# Antibody variants against a colicin D immunity domain protein

The target was the colicin D immunity protein domain-containing protein from Mycolicibacterium.

Target sequence: MIDHEKRLPDIFVYTDLIDRFIENSITASEFESAFLRAIKQEQRILGNPVYPILQELFEDTDAYVSDPSLRTEPEDLDDEQLRACARRARQALREVGYL

Starting antibody Fv, with heavy and light chains each numbered sequentially: VH: EVQLVESGGGLVQPGGSLRLSCAASGFKFSSSQMNWVRQAPGKGLEWVGEIYNKFMDYTTHYAESVKGRFTISRDDSKNSLYLQMNSLKTEDTAVYYCARLGQYTVTPRGLEALDDPWGQGTTVTVSS VL: DIVMTQTPLSLSVTPGQPASISCKSSQSLTGSNGLTFFNWVLQKPGQSPQRLIYEASKRDSGVPDRFSGSGSGTDFTLKISRVEAEDVGVYYCMQDLSLPTFGQGTKLEIK

Structure prediction before any mutation:
């Protein structure tokens, strides 16, 4: 990723997962597992503007329920709702300078 | 109405301990990064530390002046933020504020800044 | 830590006259898309701090239009076009790119 005097951290680990999910190269369940794992391993202070974008996608991913029979709450997300969240996150990342 | 209310300030001797609380209402506390900021008598604002939310596993960061002595914690089920202060020194005498600072949200128009609410402050006096 | 340096530290102004406060950051606060993580905060006597300006130039709700912020990168300015008695207090610059840090403060007084 481009170094803009430390304003934009390298987040390829996240954009790669997001892009693969949007393009259907991985399933929603595979995205959920990999994204949550990457977040749990994150030790950097990401800061603005990246932090709020990844935070929102994390909250969306945490609300995802892969088994339809276990989607019992109004806030539970299905595969396509999660993919819509991923698209919104990817657009927000593009707007702040990530290709 | 967004509101932050600090409590727990008081008089304590050097080397003592004190626990401050901050009660939050009117916003989604569990999604917020929360900060403690202090102001010594007649001095400027000094950031003390912050605590992230579940997204970053409640990770905390501290100013060097308090690291190892102060601990920030939160209870999202009670919309409450805490500051445990140990090994207090006279230079810790200050008004302590809780605040939500620098928070952004994603909208269709892009990133937008949220309000930066501050509490009224609670006074800590460290004196022999 | 990002160091914020304010000038002047004290300012005494005749009512109705303009005032200007500068702040410099030790590193750029402006992103490639123009977002600037810079704020002006006012603490009136006996009150809690309150944000006046965010993103370098945007006024918070209820802030009079005689307050204007400008700047990008590392150099920022707060201007008050006509100072009024209610503007008395201490003005702080603050960055929120990462862990927040504050300038030393500028005390504004009416003479």
């Amino acid at each position: 990723m481009i170094d803009h005097e430390k304003r934009l951290p390298d987040i390829f680990v996240y954009t790669d997962l997001i892009d693969r999910f949007i393009e259907n190269s991985i399933t929603a369940s595979e995205f959920e597992s990999a994204f949550l794992r990457a977040i749990k391993q994150e030790q950097r202070i990401l800061g603005n503007p990246v932090y709020p974008i990844l935070q929102e996608l994390f909250e969306d991913t945490d609300a995802y329920v892969s088994d339809p029979s276990l989607r019992t709450e109004p806030e539970d997300l299905d595969d396509e709702q999660l993919r819509a969240c991923a698209r919104r996150a990817r657009q927000a990342l593009r707007e702040v300078g990530y290709l | 109405e967004v509101q932050l209310v600090e409590s727990g300030g008081g008089l304590v001797q050097p080397g003592g301990s004190l626990r401050l609380s901050c009660a939050a209402s009117g916003f989604k506390f569990s999604s917020s990064q929360m900060n403690w900021v202090r102001q010594a008598p007649g001095k400027g604002l000094e950031w003390v530390g912050e605590i992230y939310n579940k997204f970053m596993d409640y990770t905390t960061h501290y100013a060097e002046s308090v690291k190892g002595r102060f601990t920030i914690s939160r209870d999202d089920s009670k919309n409450s933020l805490y500051l445990q202060m140990n090994s207090l020194k006279t230079e810790d005498t200050a008004v302590y504020y809780c605040a939500r600072l620098g928070q952004y949200t994603v909208t269709p128009r892009g990133l937008e800044a949220l309000d930066d609410p501050w509490g009224q402050g609670t006074t800590v006096t460290v004196s022999s | 830590d990002i160091v914020m340096t304010q000038t002047p530290l004290s300012l005494s102004v005749t009512p109705g006259q303009p005032a200007s406060i500068s702040c410099k950051s030790s590193q750029s606060l402006t992103g490639s898309n123009g977002l600037t993580f810079f704020n002006w905060v006012l603490q009136k006597p006996g009150q809690s701090p309150q944000r006046l300006i965010y993103e370098a130039s945007k006024r918070d709700s209820g802030v009079p239009d005689r307050f204007s912020g400008s700047g990008s990168g590392t150099d920022f300015t707060l201007k008050i076009s006509r100072v009024e008695a209610e503007d008395v207090g201490v003005y702080y610059c603050m960055q929120d790119l990462s862990l927040p840090t504050f300038g030393q403060g500028t005390k504004l007084e009416i003479k």

Every structure and binding outcome here was predicted by computer, and none was measured.

## Heavy L to H at position 111

In the starting design, the initial reference, heavy L111 rested against target P49, P52 and I53. With histidine there, the variant was predicted to bind far worse. No reliable pose emerged, but a polar ring probably suited this hydrophobic patch poorly.

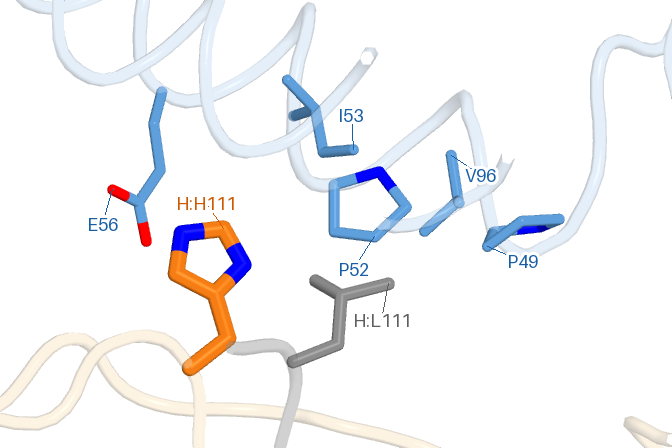
Heavy L to H at position 111, overlaid on the reference pose, with the old side chain gray, the new one orange, and target P49, P52 and I53 blue. Each close-up shows one of several predicted models, with close polar atoms joined by dashes; the description keeps to bonds found in a majority of the models.

## Light T to I at position 30

Isoleucine replaced light T30, which had no consistent contact with the target. The variant was far inferior by the score and could not be placed with confidence. The contacts did not explain the loss.

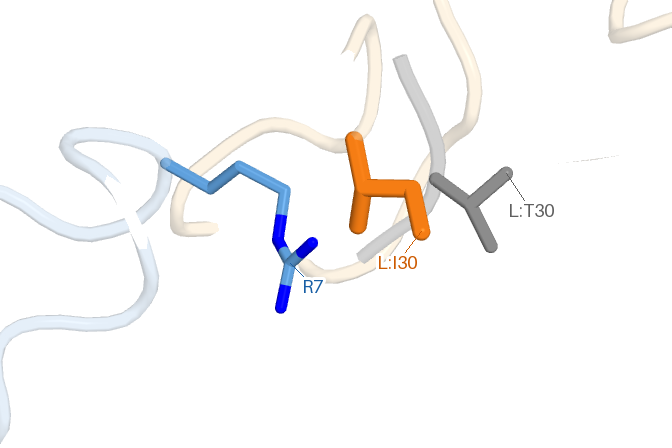
Light T to I at position 30, overlaid on the reference pose near target R7.

## Heavy G to D at position 102

The backbone of heavy G102 hydrogen-bonded to target N48. Mutation to aspartate made predicted binding far worse and left the pose uncertain. The site may have lacked room for a side chain, or needed a backbone shape that glycine adopts most easily.

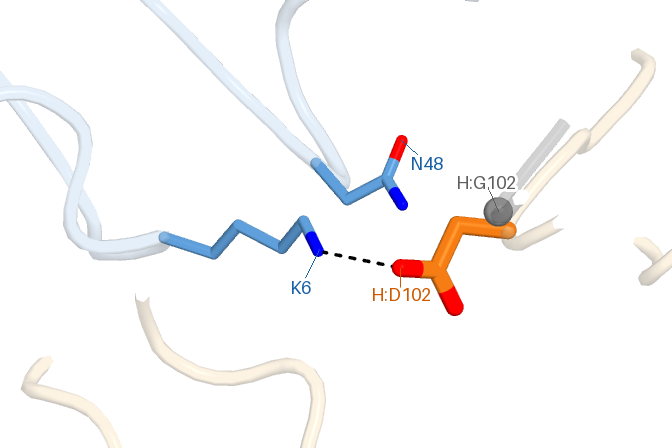
Heavy G to D at position 102, with target K6 and N48.

## Heavy G to S at position 102

Serine, small and uncharged, replaced the same glycine beside target N48. This variant was also far inferior by the score, with no dependable pose. That suggested the trouble lay in losing glycine, whatever the replacement's charge.

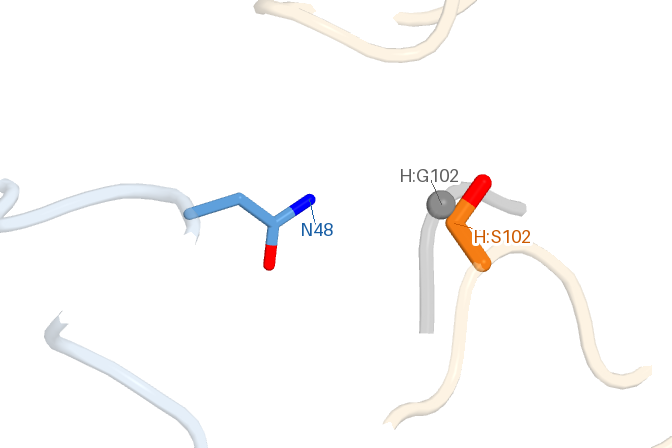
Heavy G to S at position 102, with target N48.

## Heavy Y to R at position 52

Heavy Y52, in the CDR-H2 loop, lay against target Y51. The arginine variant was predicted to bind far better and became the reference. Heavy R52 kept that contact and added a hydrogen bond to the backbone of target L46. Its long stem apparently supplied the packing while its tip donated the bond.

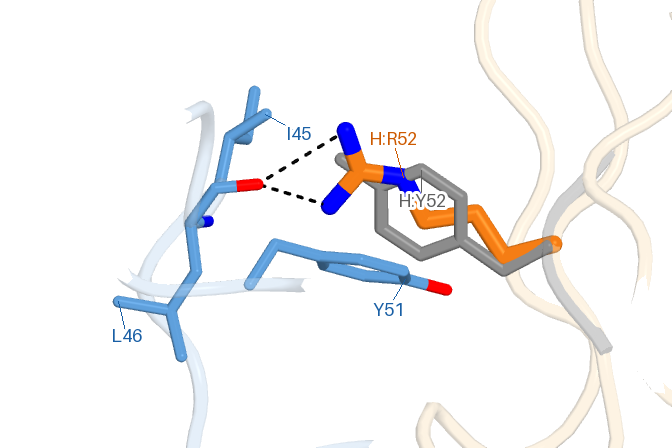
Heavy Y to R at position 52, with target I45, L46 and Y51.

## Heavy K to F at position 54, F to W at 55 and P to Y at 108

Heavy K54 touched target F58 and formed a salt bridge with target D62. Heavy F55 nestled among target I39, Y51, L54, Q55 and F58, while heavy P108 grazed target E95. Changing them to phenylalanine, tryptophan and tyrosine worsened predicted binding, so the reference stayed.

Heavy F54 and Y108 found no lasting partners, and heavy W55 met only target F58 and E59. Bonds gained elsewhere, to target K40 and E56, apparently could not offset the lost packing, salt bridge and hydrogen bonds to target Q55.

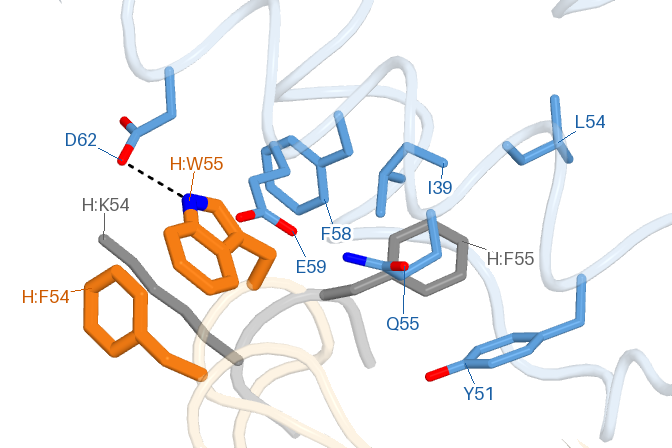
Heavy K to F at position 54 and F to W at 55, with target Y51, F58, E59 and D62.

## Heavy K to W at position 54 and F to K at 55, light L to E at 97

Tryptophan and lysine replaced the same heavy pair beside target F58. Glutamate replaced light L97, which touched target K6 and shared a backbone hydrogen bond with target N48. By the score, the combination was far inferior.

Light E97 kept those contacts and added a salt bridge to target K6. However, heavy W54 touched target D62 without a salt bridge, and heavy K55 reached only target F58 and E59. Losing the phenylalanine's broad packing was a plausible cause, though no mutation was tested alone.

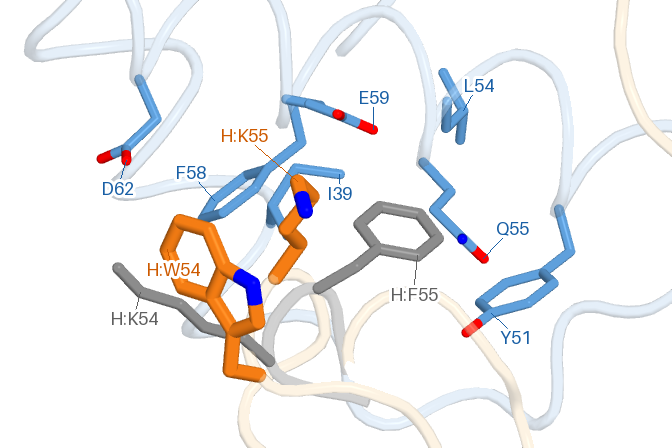
Heavy K to W at position 54 and F to K at 55, with target Y51, F58, E59 and D62.

## Light S to A at position 32

Light S32 hydrogen-bonded to the backbone of target V96. Alanine left predicted binding about the same and was not kept. It only brushed target V96 and G97, so the serine's bond probably contributed little.

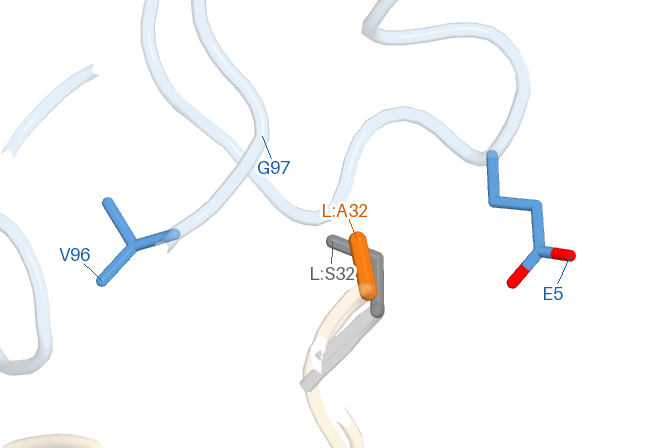
Light S to A at position 32, with target E5, V96 and G97.

## Heavy R to M at position 52

Methionine replaced heavy R52, which engaged target Y51 and the target L46 backbone. Predicted binding was far worse, and the pose was unreliable. Methionine is long and flexible but cannot donate arginine's hydrogen bond, which likely mattered.

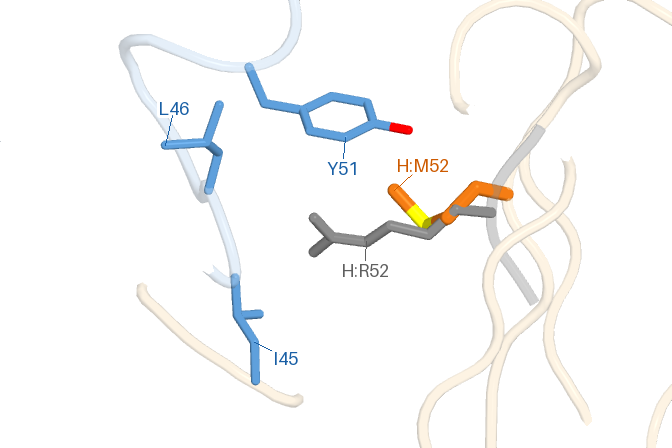
Heavy R to M at position 52, overlaid on the reference pose near target I45, L46 and Y51.

## Heavy Q to V at position 33 and G to K at 110, light G to L at 31

Heavy Q33 leaned on target Y51, heavy G110 skimmed target E95, and light G31 had no regular partner. With valine, lysine and leucine in their places, the variant was superior by the score and became the reference.

Heavy V33 still met target Y51, heavy K110 made no stable contact, and light L31 reached target K6, P49 and V96. The added hydrophobic packing may have helped, but the gain belonged to the mutations as a set.

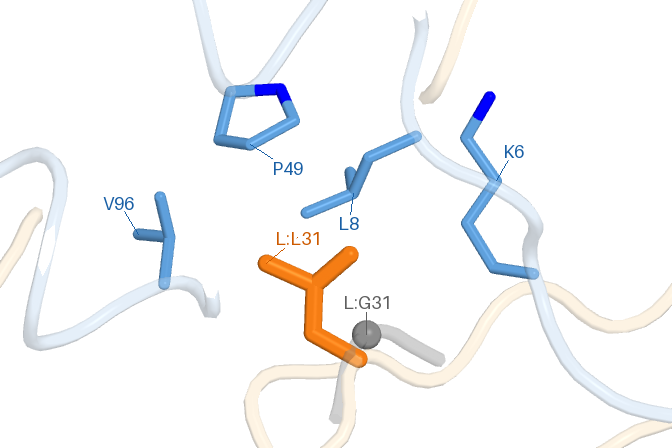
Light G to L at position 31, with target K6, L8, P49 and V96.

## Heavy N to T at position 53

Heavy N53 hydrogen-bonded to target Y51 and Q55. The threonine variant was predicted to bind better and took over as the reference.

Heavy T53 preserved those bonds, added a backbone hydrogen bond to target Y51 and pressed against target Q55. Its compact, branched side chain probably fitted this helix more closely. Elsewhere, heavy T105 and V106 gained hydrogen bonds to target E56, while heavy L111 lost touch with target P52.

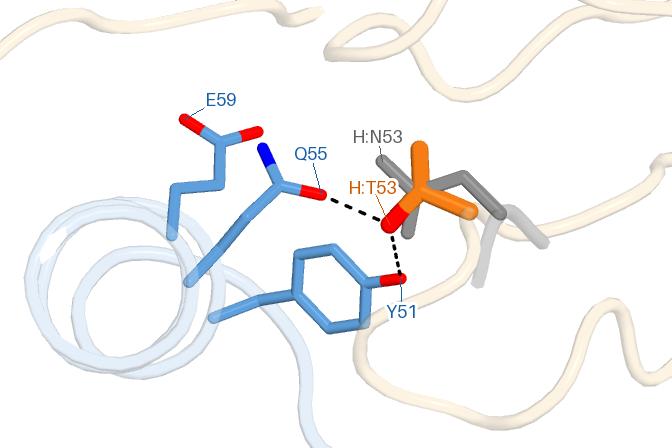
Heavy N to T at position 53, with target Y51, Q55 and E59.

## Heavy K to L at position 28 and L to H at 111, light L to M at 31

Heavy K28 grazed target E59, heavy L111 covered target P49 and I53, and light L31 met target P49 and V96. Substituting leucine, histidine and methionine gave a variant far inferior by the score.

Heavy L28 had no persistent contact, heavy H111 merely brushed target E95, and light M31 shifted to target L8. The hydrogen bonds to target E56 also vanished. Histidine was the likeliest culprit, having already fared badly alone.

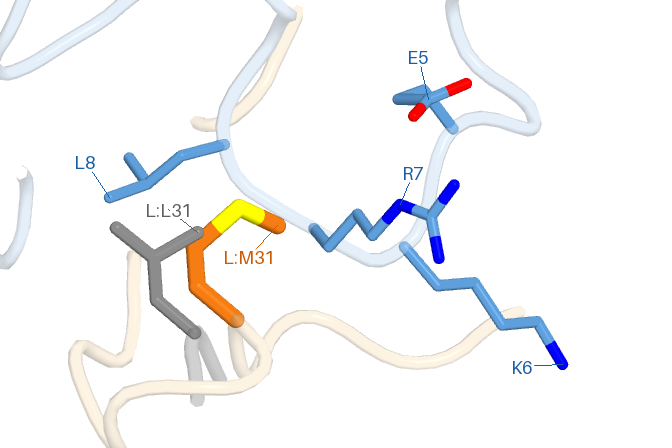
Light L to M at position 31, with the reference overlaid on the variant's pose near target K6, R7 and L8.

## Heavy M to F at position 56

Heavy M56 lay against target E42 and Y51. With phenylalanine, the variant was predicted to bind worse. The ring met target I39, Y51 and Q55, while heavy K54 lost its hold on target F58 and D62. Despite some new contacts, including a salt bridge from heavy D57 to target K40, the rigid ring seemed to displace the loop unfavorably.

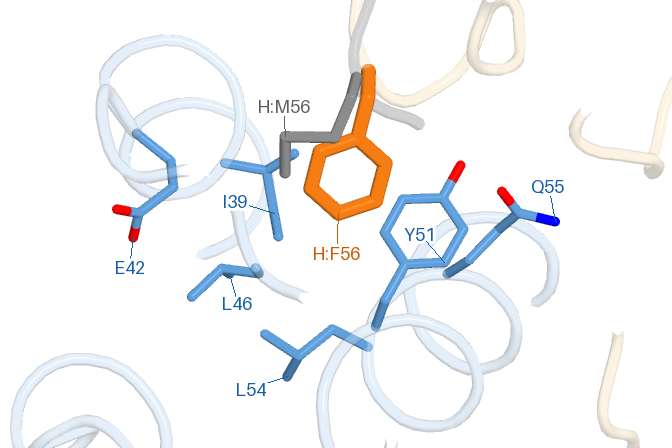
Heavy M to F at position 56, with target I39, E42, Y51 and Q55.

## Heavy R to L at position 52

Leucine replaced the arginine that touched target Y51 and bonded to target L46. The score marked this variant far inferior, and no trustworthy pose emerged. As with methionine, hydrophobic bulk apparently could not stand in for the hydrogen bond.

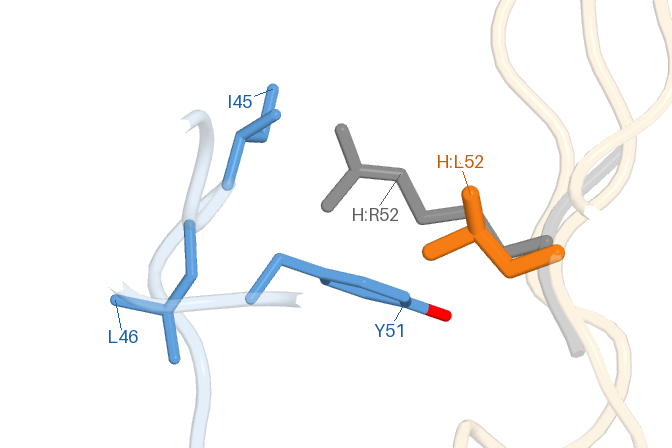
Heavy R to L at position 52, overlaid on the reference pose near target I45, L46 and Y51.

## Heavy M to L at position 56 and Y to F at 104, light N to R at 33

Heavy M56 touched target E42 and Y51, heavy Y104 rested on target N48 and P52, and light N33 hydrogen-bonded to the target E95 backbone. Leucine, phenylalanine and arginine together made predicted binding worse.

Both heavy positions kept their partners, while light R33 bonded to the target R94 backbone and touched target V96 and G97. These contacts offered no clear explanation.

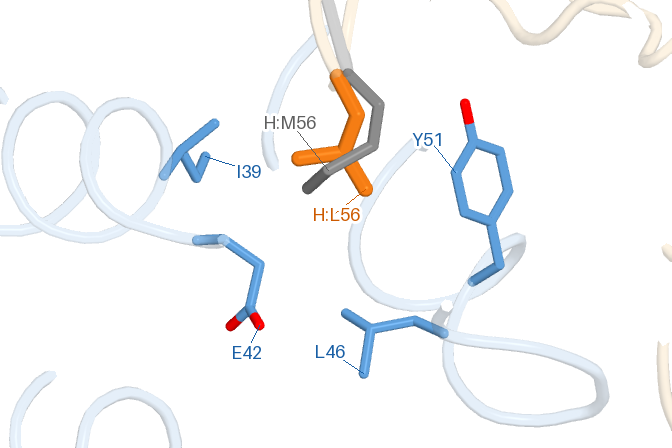
Heavy M to L at position 56, with target I39, E42, L46 and Y51.

## Heavy T to W at position 53, light S to R at 28 and L to S at 97

Heavy T53 bonded to target Y51 and Q55, light S28 touched target H4, and the light L97 backbone bonded to target N48. The variant carrying tryptophan, arginine and serine was far inferior by the score.

Light S97 kept its backbone bond, and light R28 only grazed target E5 and K6. Heavy W53 lost the backbone bond to target Y51, and hydrogen bonds to target E56 and E59 disappeared elsewhere. Tryptophan's bulk may have shifted the interface, though its effect was not isolated.

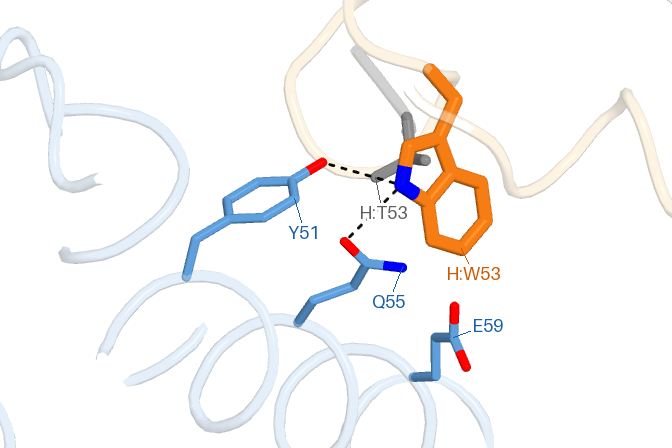
Heavy T to W at position 53, with target Y51, Q55 and E59.

## The final design

The best design, predicted to bind far better than the start, carried heavy Q to V at position 33, Y to R at 52, N to T at 53 and G to K at 110, plus light G to L at 31. Its interface was modelled with confidence.

Final sequence: VH: EVQLVESGGGLVQPGGSLRLSCAASGFKFSSSVMNWVRQAPGKGLEWVGEIRTKFMDYTTHYAESVKGRFTISRDDSKNSLYLQMNSLKTEDTAVYYCARLGQYTVTPRKLEALDDPWGQGTTVTVSS VL: DIVMTQTPLSLSVTPGQPASISCKSSQSLTLSNGLTFFNWVLQKPGQSPQRLIYEASKRDSGVPDRFSGSGSGTDFTLKISRVEAEDVGVYYCMQDLSLPTFGQGTKLEIK

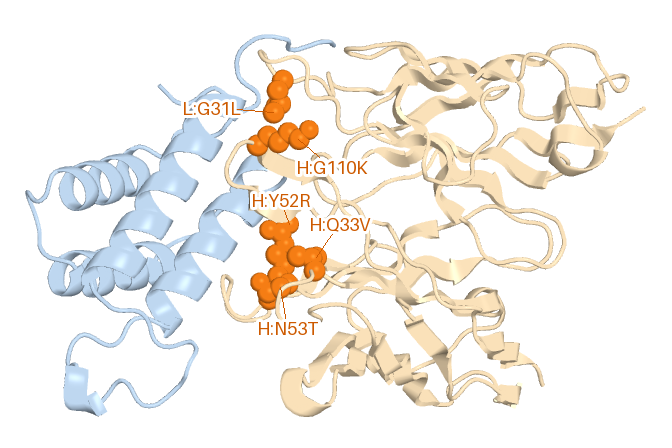
The final complex, with the target pale blue, the antibody pale orange and the mutated side chains as orange spheres.

## What this target wants from a binder

The predictions favored a CDR-H2 loop fitted closely around target Y51 and its helix. That meant arginine at heavy 52 to reach the target L46 backbone, and compact, polar threonine at heavy 53. The best design also kept lysine at heavy 54 opposite target D62, phenylalanine at heavy 55 for broad packing, and flexible methionine at heavy 56.

Around target N48, P49 and I53, they favored glycine at heavy 102 and hydrophobic leucine at heavy 111, and possibly at light 31. Light D96 and L97 supplied backbone hydrogen bonds to target N48.

They argued against adding a side chain at heavy 102, putting a polar ring at heavy 111, or trading heavy R52 for a hydrophobic residue. Every variant with a new aromatic residue at heavy 53 through 56 was also predicted to bind worse, although only position 56 was tested alone.